The target is a HEAT repeat domain-containing protein from Pseudomonadota.

Target sequence: MKILDELKLRVRAASGPGGMADYFHILLMEGGLKKVIGIVDAHPALLADLLPIVGNPDASMNVSLGASAVFERHAGKEALRVLVTKLGKLSEHTDARVRADACHYLGLSRSPLARPFLAPRLNDDSADVREIAADSLAELEE

Starting minibinder: KLKKEVKKYLKMIKELSGTKKARKHKLRKVKQFAKEMMALRKAKGEGDEDDDEEIDELLEEIQEEIDAYQ

Folding the sequences together gives this model.
């Protein structure tokens, strides 16, 4: 077992609820995006543990870009589709950056259940959120 | 400093595999990041007109790439 694999087990065990989310955040900060990709590809249900990063507007840009890359690999797949309600709640977040990501992932879900969360974002205060919501609604109709 | 940071993220995006839509979204994130950081620097009186101009040119290039993805 590699030392990093041991560290991930210890972080999860010591952190209580949300330990995997903390582990993913640490990996993404340290340039471990390929490892996070591999873990979630092998265990798709762990995609849910990246939601705390999506909901954190203070995440660094490299962490945010890394998390986005992981979500995008699961477009149209069950692991993302089951997150639609949680993403819908995030689309109402106070920070426009969180709302923008949520709208993008709602479109990637390819679930018609995402539509009621996206429609109000067409009138969002943020121009970026409005544009992304429109793109995502169009993606859902394809 | 900000210019270098933005270029670092653009390089990361180029190195990531993904669809055109996925790259468009990441480019939007970096564009918004750069705009926010420029606004913060100006609010603190730390802006430099020459650096701001170079970053504005970079932002225009990012927007052109975004527009090319439809």
């Amino acid at each position: 077992m590699k030392i990093l694999d041991e560290l991930k087990l210890r972080v999860r065990a010591a952190s209580g609820p949300g330990g995997m989310a903390d582990y993913f955040h640490i990996l993404l900060m340290e340039g471990g995006l390929k490892k996070v990709i591999g873990i979630v590809d092998a265990h798709p249900a762990l995609l849910a543990d990246l939601l705390p990063i999506v909901g954190n507007p203070d995440a660094s840009m490299n962490v945010s870009l890394g998390a986005s890359a992981v979500f995008e690999r699961h477009a149209g797949k069950e692991a993302l589709r089951v997150l639609v309600t949680k993403l819908g709640k995030l689309s109402e977040h106070t920070d426009a950056r969180v709302r923008a990501d949520a709208c993008h992932y709602l479109g990637l879900s390819r679930s018609p259940l995402a539509r009621p969360f996206l429609a109000p974002r067409l009138n969002d205060d943020s121009a970026d959120v409005r544009e992304i919501a429109a793109d995502s609604l169009a993606e859902l109709e394809e | 400093k900000l210019k270098k940071e933005v270029k670092k993220y653009l390089k990361m995006i180029k190195e990531l595999s993904g669809t055109k839509k996925a790259r468009k979204h990441k480019l939007r994130k970096v564009k918004q990041f750069a705009k926010e950081m420029m606004a913060l620097r100006k609010a603190k009186g730390e802006g430099d007109e020459d650096d701001d101009e170079e970053i504005d040119e970079l932002l225009e290039e990012i927007q052109e790439e975004i527009d090319a993805y439809q």

All structures here are computed, and every statement about binding rests on a prediction of the interface rather than a measurement.

## Mutant 1

The starting design is the first reference, and L16F+H25T+R28N+K29L changes one of its loop residues and three in its second helix. Binder L16 touches the target's A69, while H25 hydrogen-bonds to target D101 and lies against H104. Binder R28 forms salt bridges with target E131 and D135, and K29 forms one with target D101.

Predicted binding is greatly reduced, and the mutant cannot be placed reliably on the target. Removing positive charges that face an acidic surface is a plausible cause, though no mutation is tested alone.

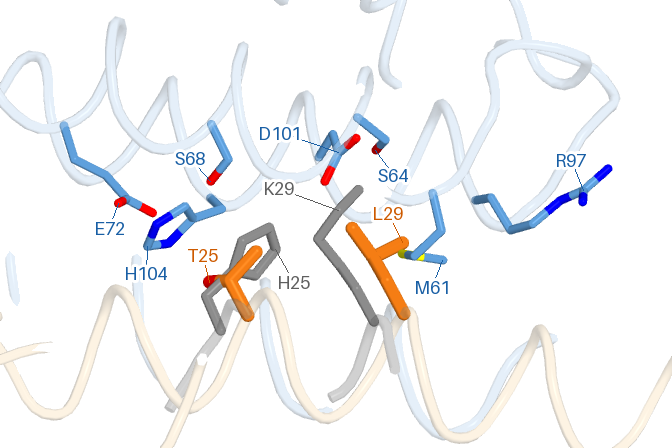
Binder K29L and H25T, overlaid on the reference pose near target S64, D101 and H104, with old side chains gray, new ones orange and target residues blue. Only one of the repeated predictions is pictured each time, with dashes for its possible hydrogen bonds; the text counts only contacts that most of the models share.

## Mutant 2

In I13P+A22E+K26R+V30A, binder I13, K26 and V30 all give up side chains that touch the target's L65. Binder A22 sits against target E72, which also pairs with binder K26.

The mutant suffers a large reduction in predicted binding and has no dependable pose. Proline may disrupt the first helix, glutamate may repel target E72, and alanine offers less hydrophobic surface.

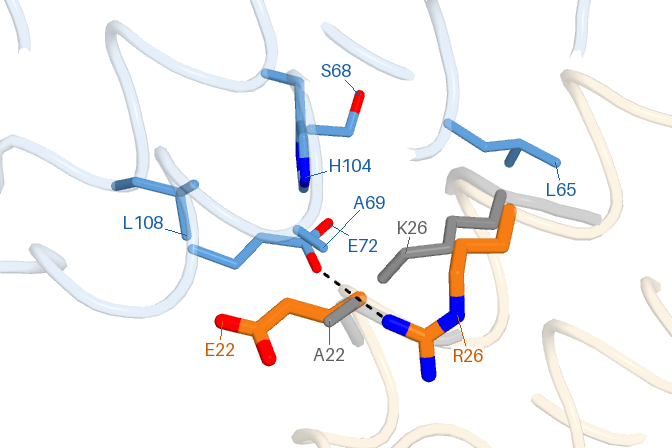
Binder K26R and A22E with target L65, S68, A69 and E72.

## Mutant 3

Y9V+R28W replaces the first-helix tyrosine that rests on target M61, N62 and L65, along with the arginine bridging target E131 and D135.

Predicted binding is sharply reduced. Binder W28 lies against target R97, A100, D128 and I132 and hydrogen-bonds to D128, but the arginine's salt bridges are gone. Of the tyrosine's partners, V9 keeps only target M61, and binder M12, I13 and V30 lose target L65. The tryptophan's new contacts seem not to repay the lost charge pairing and packing.

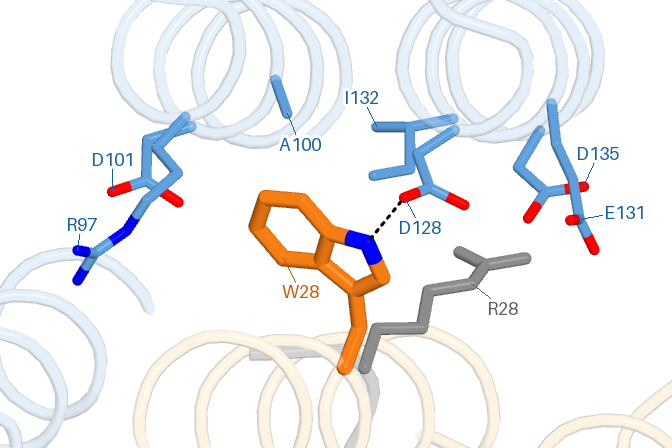
Binder R28W among target R97, D128, E131, I132 and D135.

## Mutant 4

H25L+K26R+K29R+E36M runs along the second helix. Binder H25 and K29 both engage target D101, K26 pairs with target E72, and E36 with target R97.

Here too, predicted binding is much reduced. Binder L25 keeps target H104 but loses the hydrogen bond, R26 bonds to target S68 instead of E72, and M36 makes no lasting contact. Binder R29 holds target S64 and D101 but leaves L65. The lost polar pairings probably contribute, and arginine does not simply reproduce lysine's contacts.

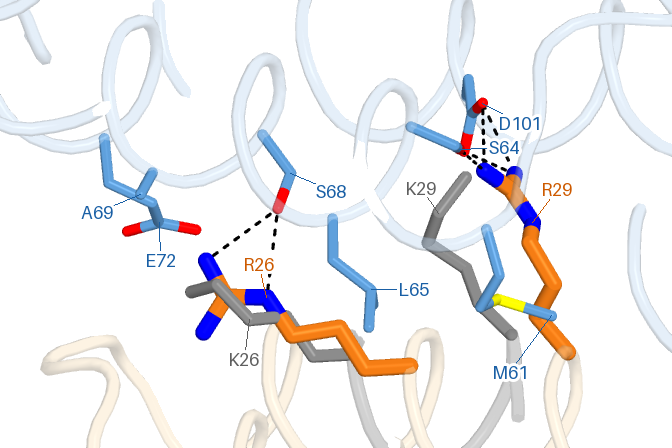
Binder K29R and K26R near target S64, L65, S68, E72 and D101.

## Mutant 5

Next is K21N+K24P+H25L+Q32Y. In the reference, binder K21 touches target E139, K24 pairs with target D135, H25 bonds to target D101, and Q32 grazes target D128.

Predicted binding is heavily reduced, leaving the pose uncertain. A proline could distort the main binding helix, and the mutant also sheds side chains suited to the target's acids.

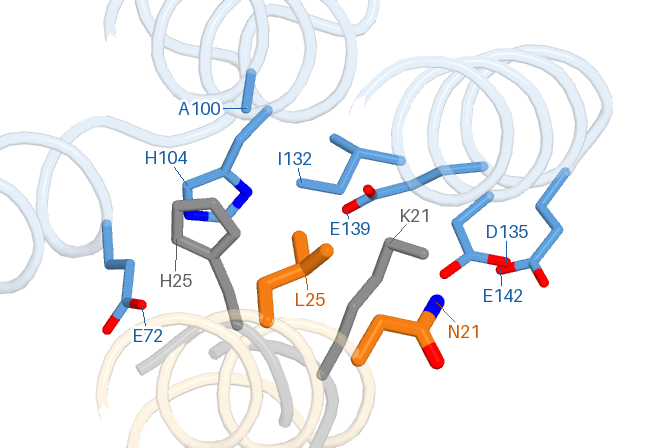
Binder H25L and K21N with target H104, D135 and E139.

## Mutant 6

G18T+K21R+A22Q+Y69L alters binder K21 and A22, which touch target E139 and E72 respectively, plus a loop residue and a third-helix residue without lasting contacts.

The mutations leave predicted binding essentially unchanged. Binder R21 adds a salt bridge to target E139, Q22 still touches target E72, and the other positions stay clear. A salt bridge at the rim may be worth little because water competes for the charges. The reference stays.

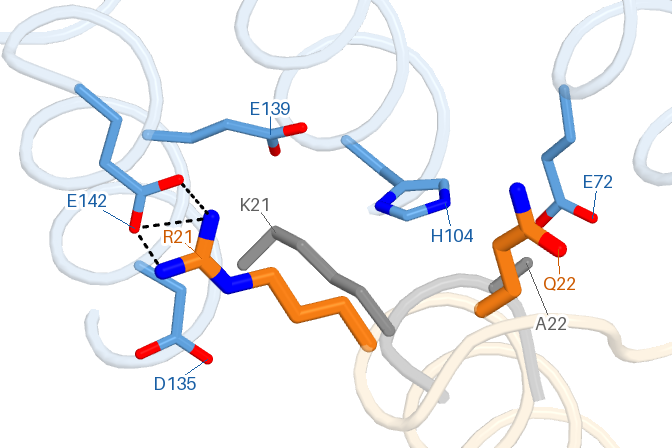
Binder K21R and A22Q beside target E139 and E72.

## Mutant 7

K29L+E36R changes two charged residues. Binder K29 touches target L65, hydrogen-bonds to S64 and pairs with D101, while binder E36 pairs with target R97.

A large reduction in predicted binding follows. Binder L29 touches only target M61, and R36 puts a positive charge beside target R97. The lost polar anchor, the repulsion or both could be responsible.

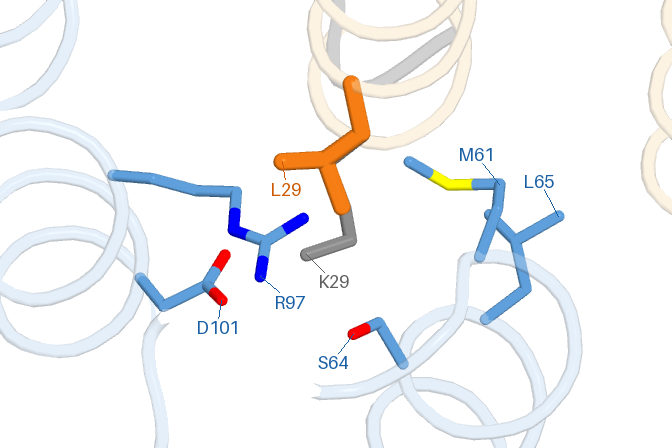
Binder K29L with target M61, S64, L65 and D101.

## Mutant 8

K26N+F33L shrinks two side chains. Binder K26 lies across target L65 and A69 to pair with E72, and binder F33 rests on target M61.

Predicted binding is reduced. Binder N26 keeps target L65 and bonds to S68 but loses A69 and E72, while L33 still touches target M61. Binder K29 and V30 lose target L65. New hydrogen bonds, including one from binder T19 to target E72, apparently do not make up for thinner hydrophobic packing.

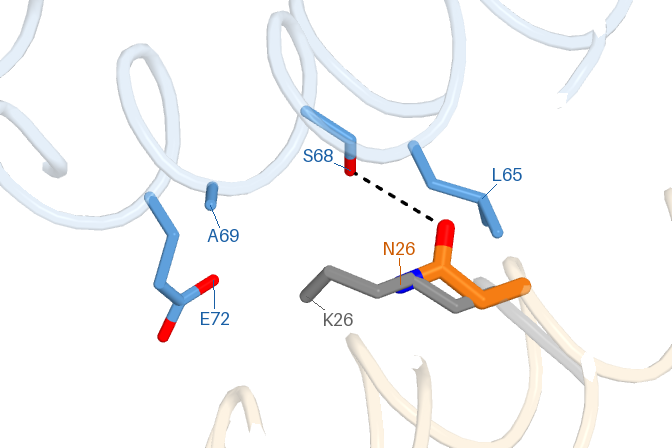
Binder K26N with target L65, S68, A69 and E72.

## Mutant 9

K26M+Q32M replaces the lysine paired with target E72 and the glutamine that only brushes target D128.

Predicted binding is improved, and this mutant becomes the reference. Binder M26 gives up the salt bridge and lies on target L65, S68 and A69. Binder M32 settles against target A96, R97, A100 and D128, and binder K31 gains a salt bridge to D128. Flexible, nonpolar methionines likely suit these alanine-containing patches, although their separate contributions are unknown.

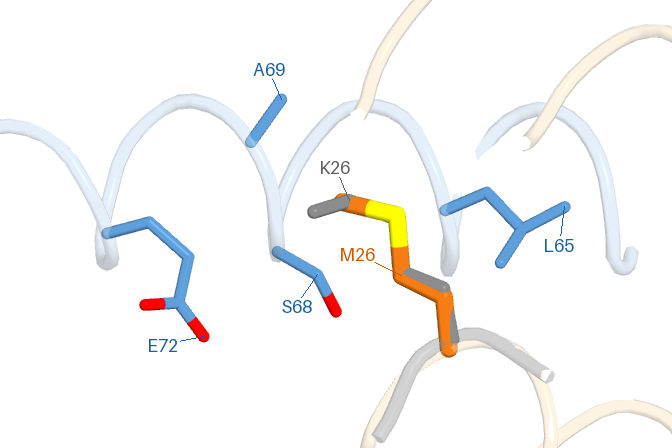
Binder K26M against target L65, S68 and A69, with E72 nearby.

## Mutant 10

Y9N+Q70S changes the tyrosine on target M61, N62 and L65, and the binder's last residue, which has no stable contact.

Predicted binding is about the same, so the reference is kept. Binder N9 still touches target M61 and L65, and binder K35 loses a salt bridge to target D128. Neither that bridge nor the aromatic ring appears essential.

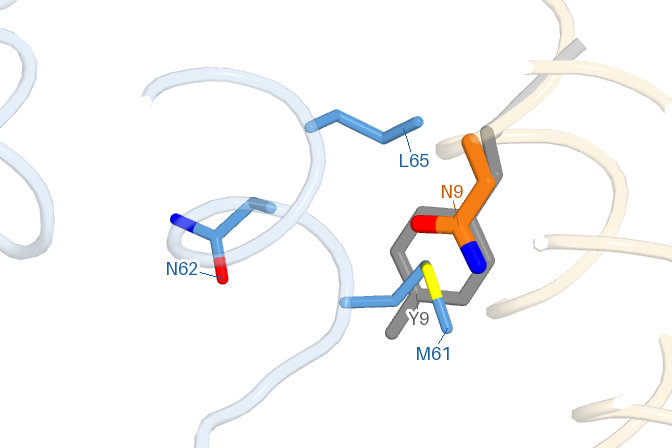
Binder Y9N with target M61, N62 and L65.

## Mutant 11

K1N+Y9N+F33W+E36D repeats the tyrosine replacement and alters the binder's first residue, which is off the interface. Binder F33 now touches target M61 and R97, and E36 pairs with R97 while lying near the like-charged target D95.

With these mutations predicted binding is improved, and all four pass into the new reference. Binder N9 behaves as before, and W33 and D36 keep their predecessors' partners, so the contacts alone do not explain the gain. Since Y9N made little difference in mutant 10, a broader ring against target M61 and R97 is a reasonable but unproven explanation.

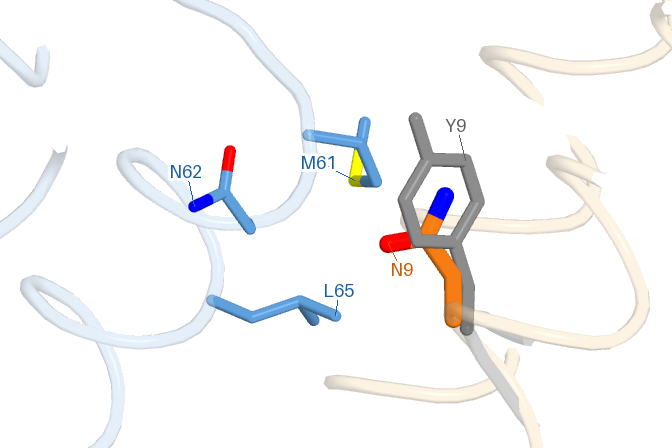
Binder Y9N beside target M61, N62 and L65.

## Mutant 12

In M12I+K21H+M32A+M37S, binder M12 starts out touching target N62 and L65, and K21 by now touches target H104 and pairs with E139. Binder M32 covers target A96, R97, A100 and D128, while M37 skims R97.

The set reduces predicted binding. Binder A32 retains only target R97, I12 loses target N62, and S37 drops out of contact. Binder H21 holds target E139 by a hydrogen bond instead, and K31 loses its bridge to target D128. Uncovering the patch beneath position 32 is a likely contributor, consistent with mutant 9.

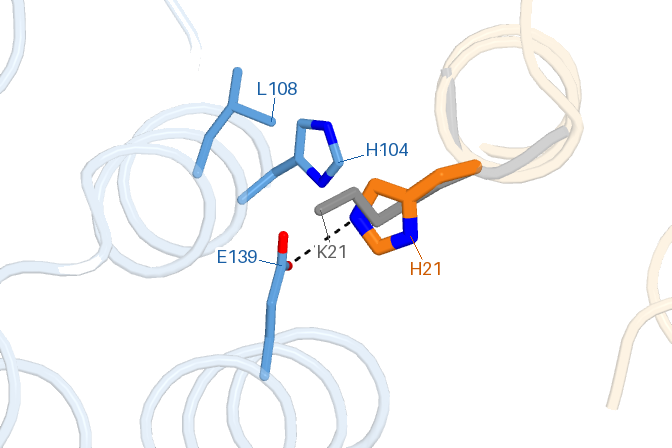
Binder K21H with target H104, L108 and E139.

## Mutant 13

M26R+W33F replaces the methionine on target L65, S68 and A69 and returns the tryptophan on target M61 and R97 to phenylalanine.

Predicted binding comes out reduced. Binder R26 pairs with target E72 but loses S68 and A69, F33 keeps the same partners, and binder V30 leaves target L65. Close packing may matter more here than a salt bridge, though the smaller ring could share the blame.

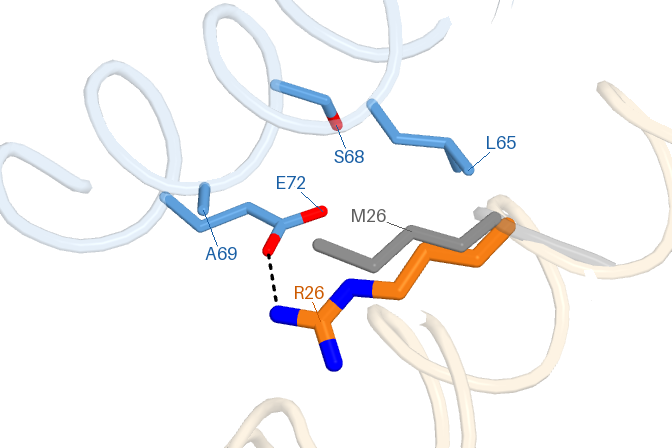
Binder M26R with target L65, S68, A69 and E72.

## Mutant 14

M12A+I13A+A22R+R28K trims two first-helix residues that touch target L65. It also changes binder A22, beside target E72, and R28, which bridges target E131 and D135.

The result is reduced predicted binding. Binder A13 still touches target L65, but A12 scarcely reaches it and N9 loses it. Binder R22 forms no salt bridge with target E72, and K28 pairs with target D128 and E131, leaving D135. Less cover over target L65 is a plausible cause, as is the shifted charge pairing.

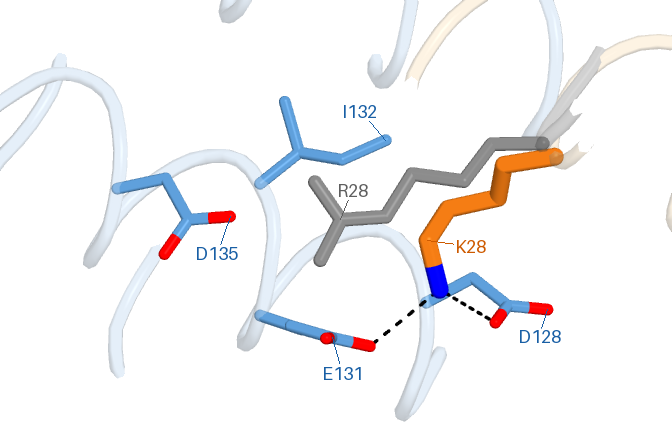
Binder R28K among target D128, E131, I132 and D135.

## Mutant 15

I13V+R28K+K29N+D36G affects binder I13 on target L65, R28 at target E131 and D135, and D36 at target R97. Binder K29 lies along target L65 and S68 while bonding to S64 and D101.

Predicted binding is again reduced. Binder V13 and K28 keep the old contacts. Binder N29 touches target M61 and hydrogen-bonds to R97 and D101, but loses the salt bridge and target S64, L65 and S68. Binder G36 loses contact and may loosen its helix. As in mutants 4 and 7, positions 29 and 36 change together, so either could account for the loss.

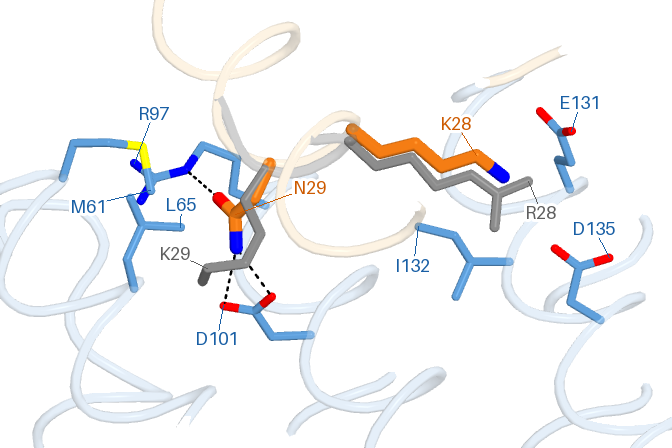
Binder K29N and R28K with target R97, D101, E131 and D135.

## Mutant 16

K21Q+W33I removes the lysine at target H104 and E139 and the tryptophan on target M61 and R97.

Predicted binding is greatly reduced. Binder Q21 only grazes its partners, and although I33 keeps its own, binder K29 lies less closely against target S68 and D101. New first-helix contacts with target M61 and N62 do not compensate. A branched aliphatic side chain may be a poor substitute for a flat ring, and the lost charge may add to the cost.

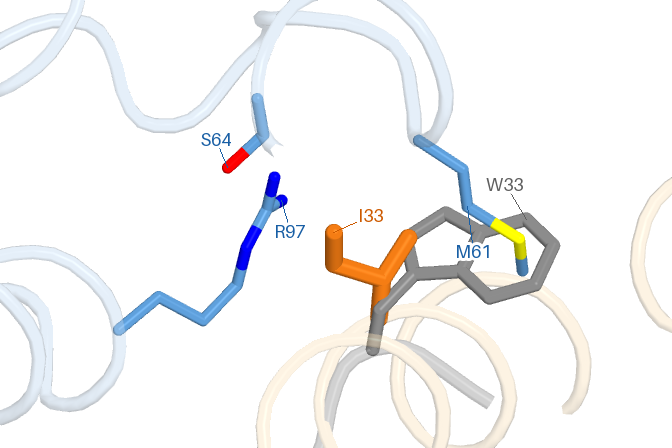
Binder W33I with target M61, S64 and R97.

## Mutant 17

K11A+M12F+I13V+E64A changes binder M12, on target N62 and L65, and I13, on target L65. Binder K11 and E64 have no lasting contacts.

Predicted binding is effectively unchanged, and the reference stands. Binder F12 and V13 keep the same partners, suggesting that this edge accepts various sizeable hydrophobic side chains.

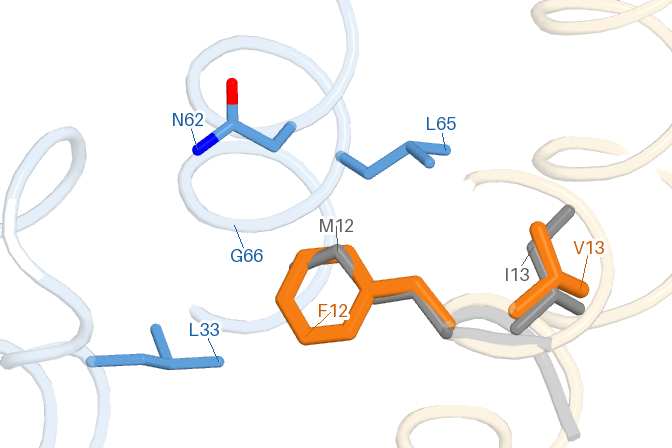
Binder M12F and I13V near target N62, L65 and G66.

## What the predictions favor

The best design is mutant 11, carrying K1N+Y9N+K26M+Q32M+F33W+E36D. Its modelled interface is confident, and its predicted binding is greatly improved over the start.

Final sequence: NLKKEVKKNLKMIKELSGTKKARKHMLRKVKMWAKDMMALRKAKGEGDEDDDEEIDELLEEIQEEIDAYQ

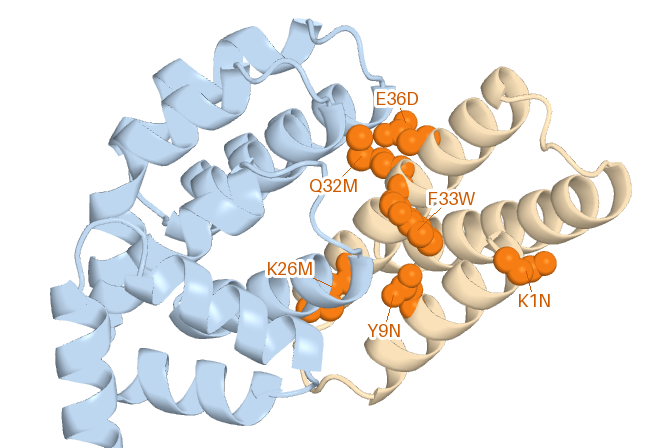
The final complex, with the target pale blue, the binder pale orange and side chains that differ from the start as orange spheres.

Because the mutations came in groups, these preferences are inferences. The predictions favor a second helix that combines hydrophobic packing with matched charges. Methionine suits binder position 26, over target L65, S68 and A69, and position 32, over target A96, R97 and A100. Position 33 favors a large aromatic against target M61 and R97, with tryptophan the best tried. Binder positions 12, 13 and 30 are best kept hydrophobic around target L65, while position 9 does not need a ring.

On the polar side, the predictions favor keeping binder H25 and K29 at target D101, R28 at target E131 and D135, and an acid at position 36 facing target R97. Positive side chains at binder positions 21, 24 and 31 complement target E139, D135 and D128.

The changes to avoid are prolines in the contacting helices, like charges facing each other, loss of the charge at binder position 28 or 29, and shrinking the side chains at 26, 32 or 33. An extra salt bridge or hydrogen bond is not, in these predictions, a dependable replacement for close packing.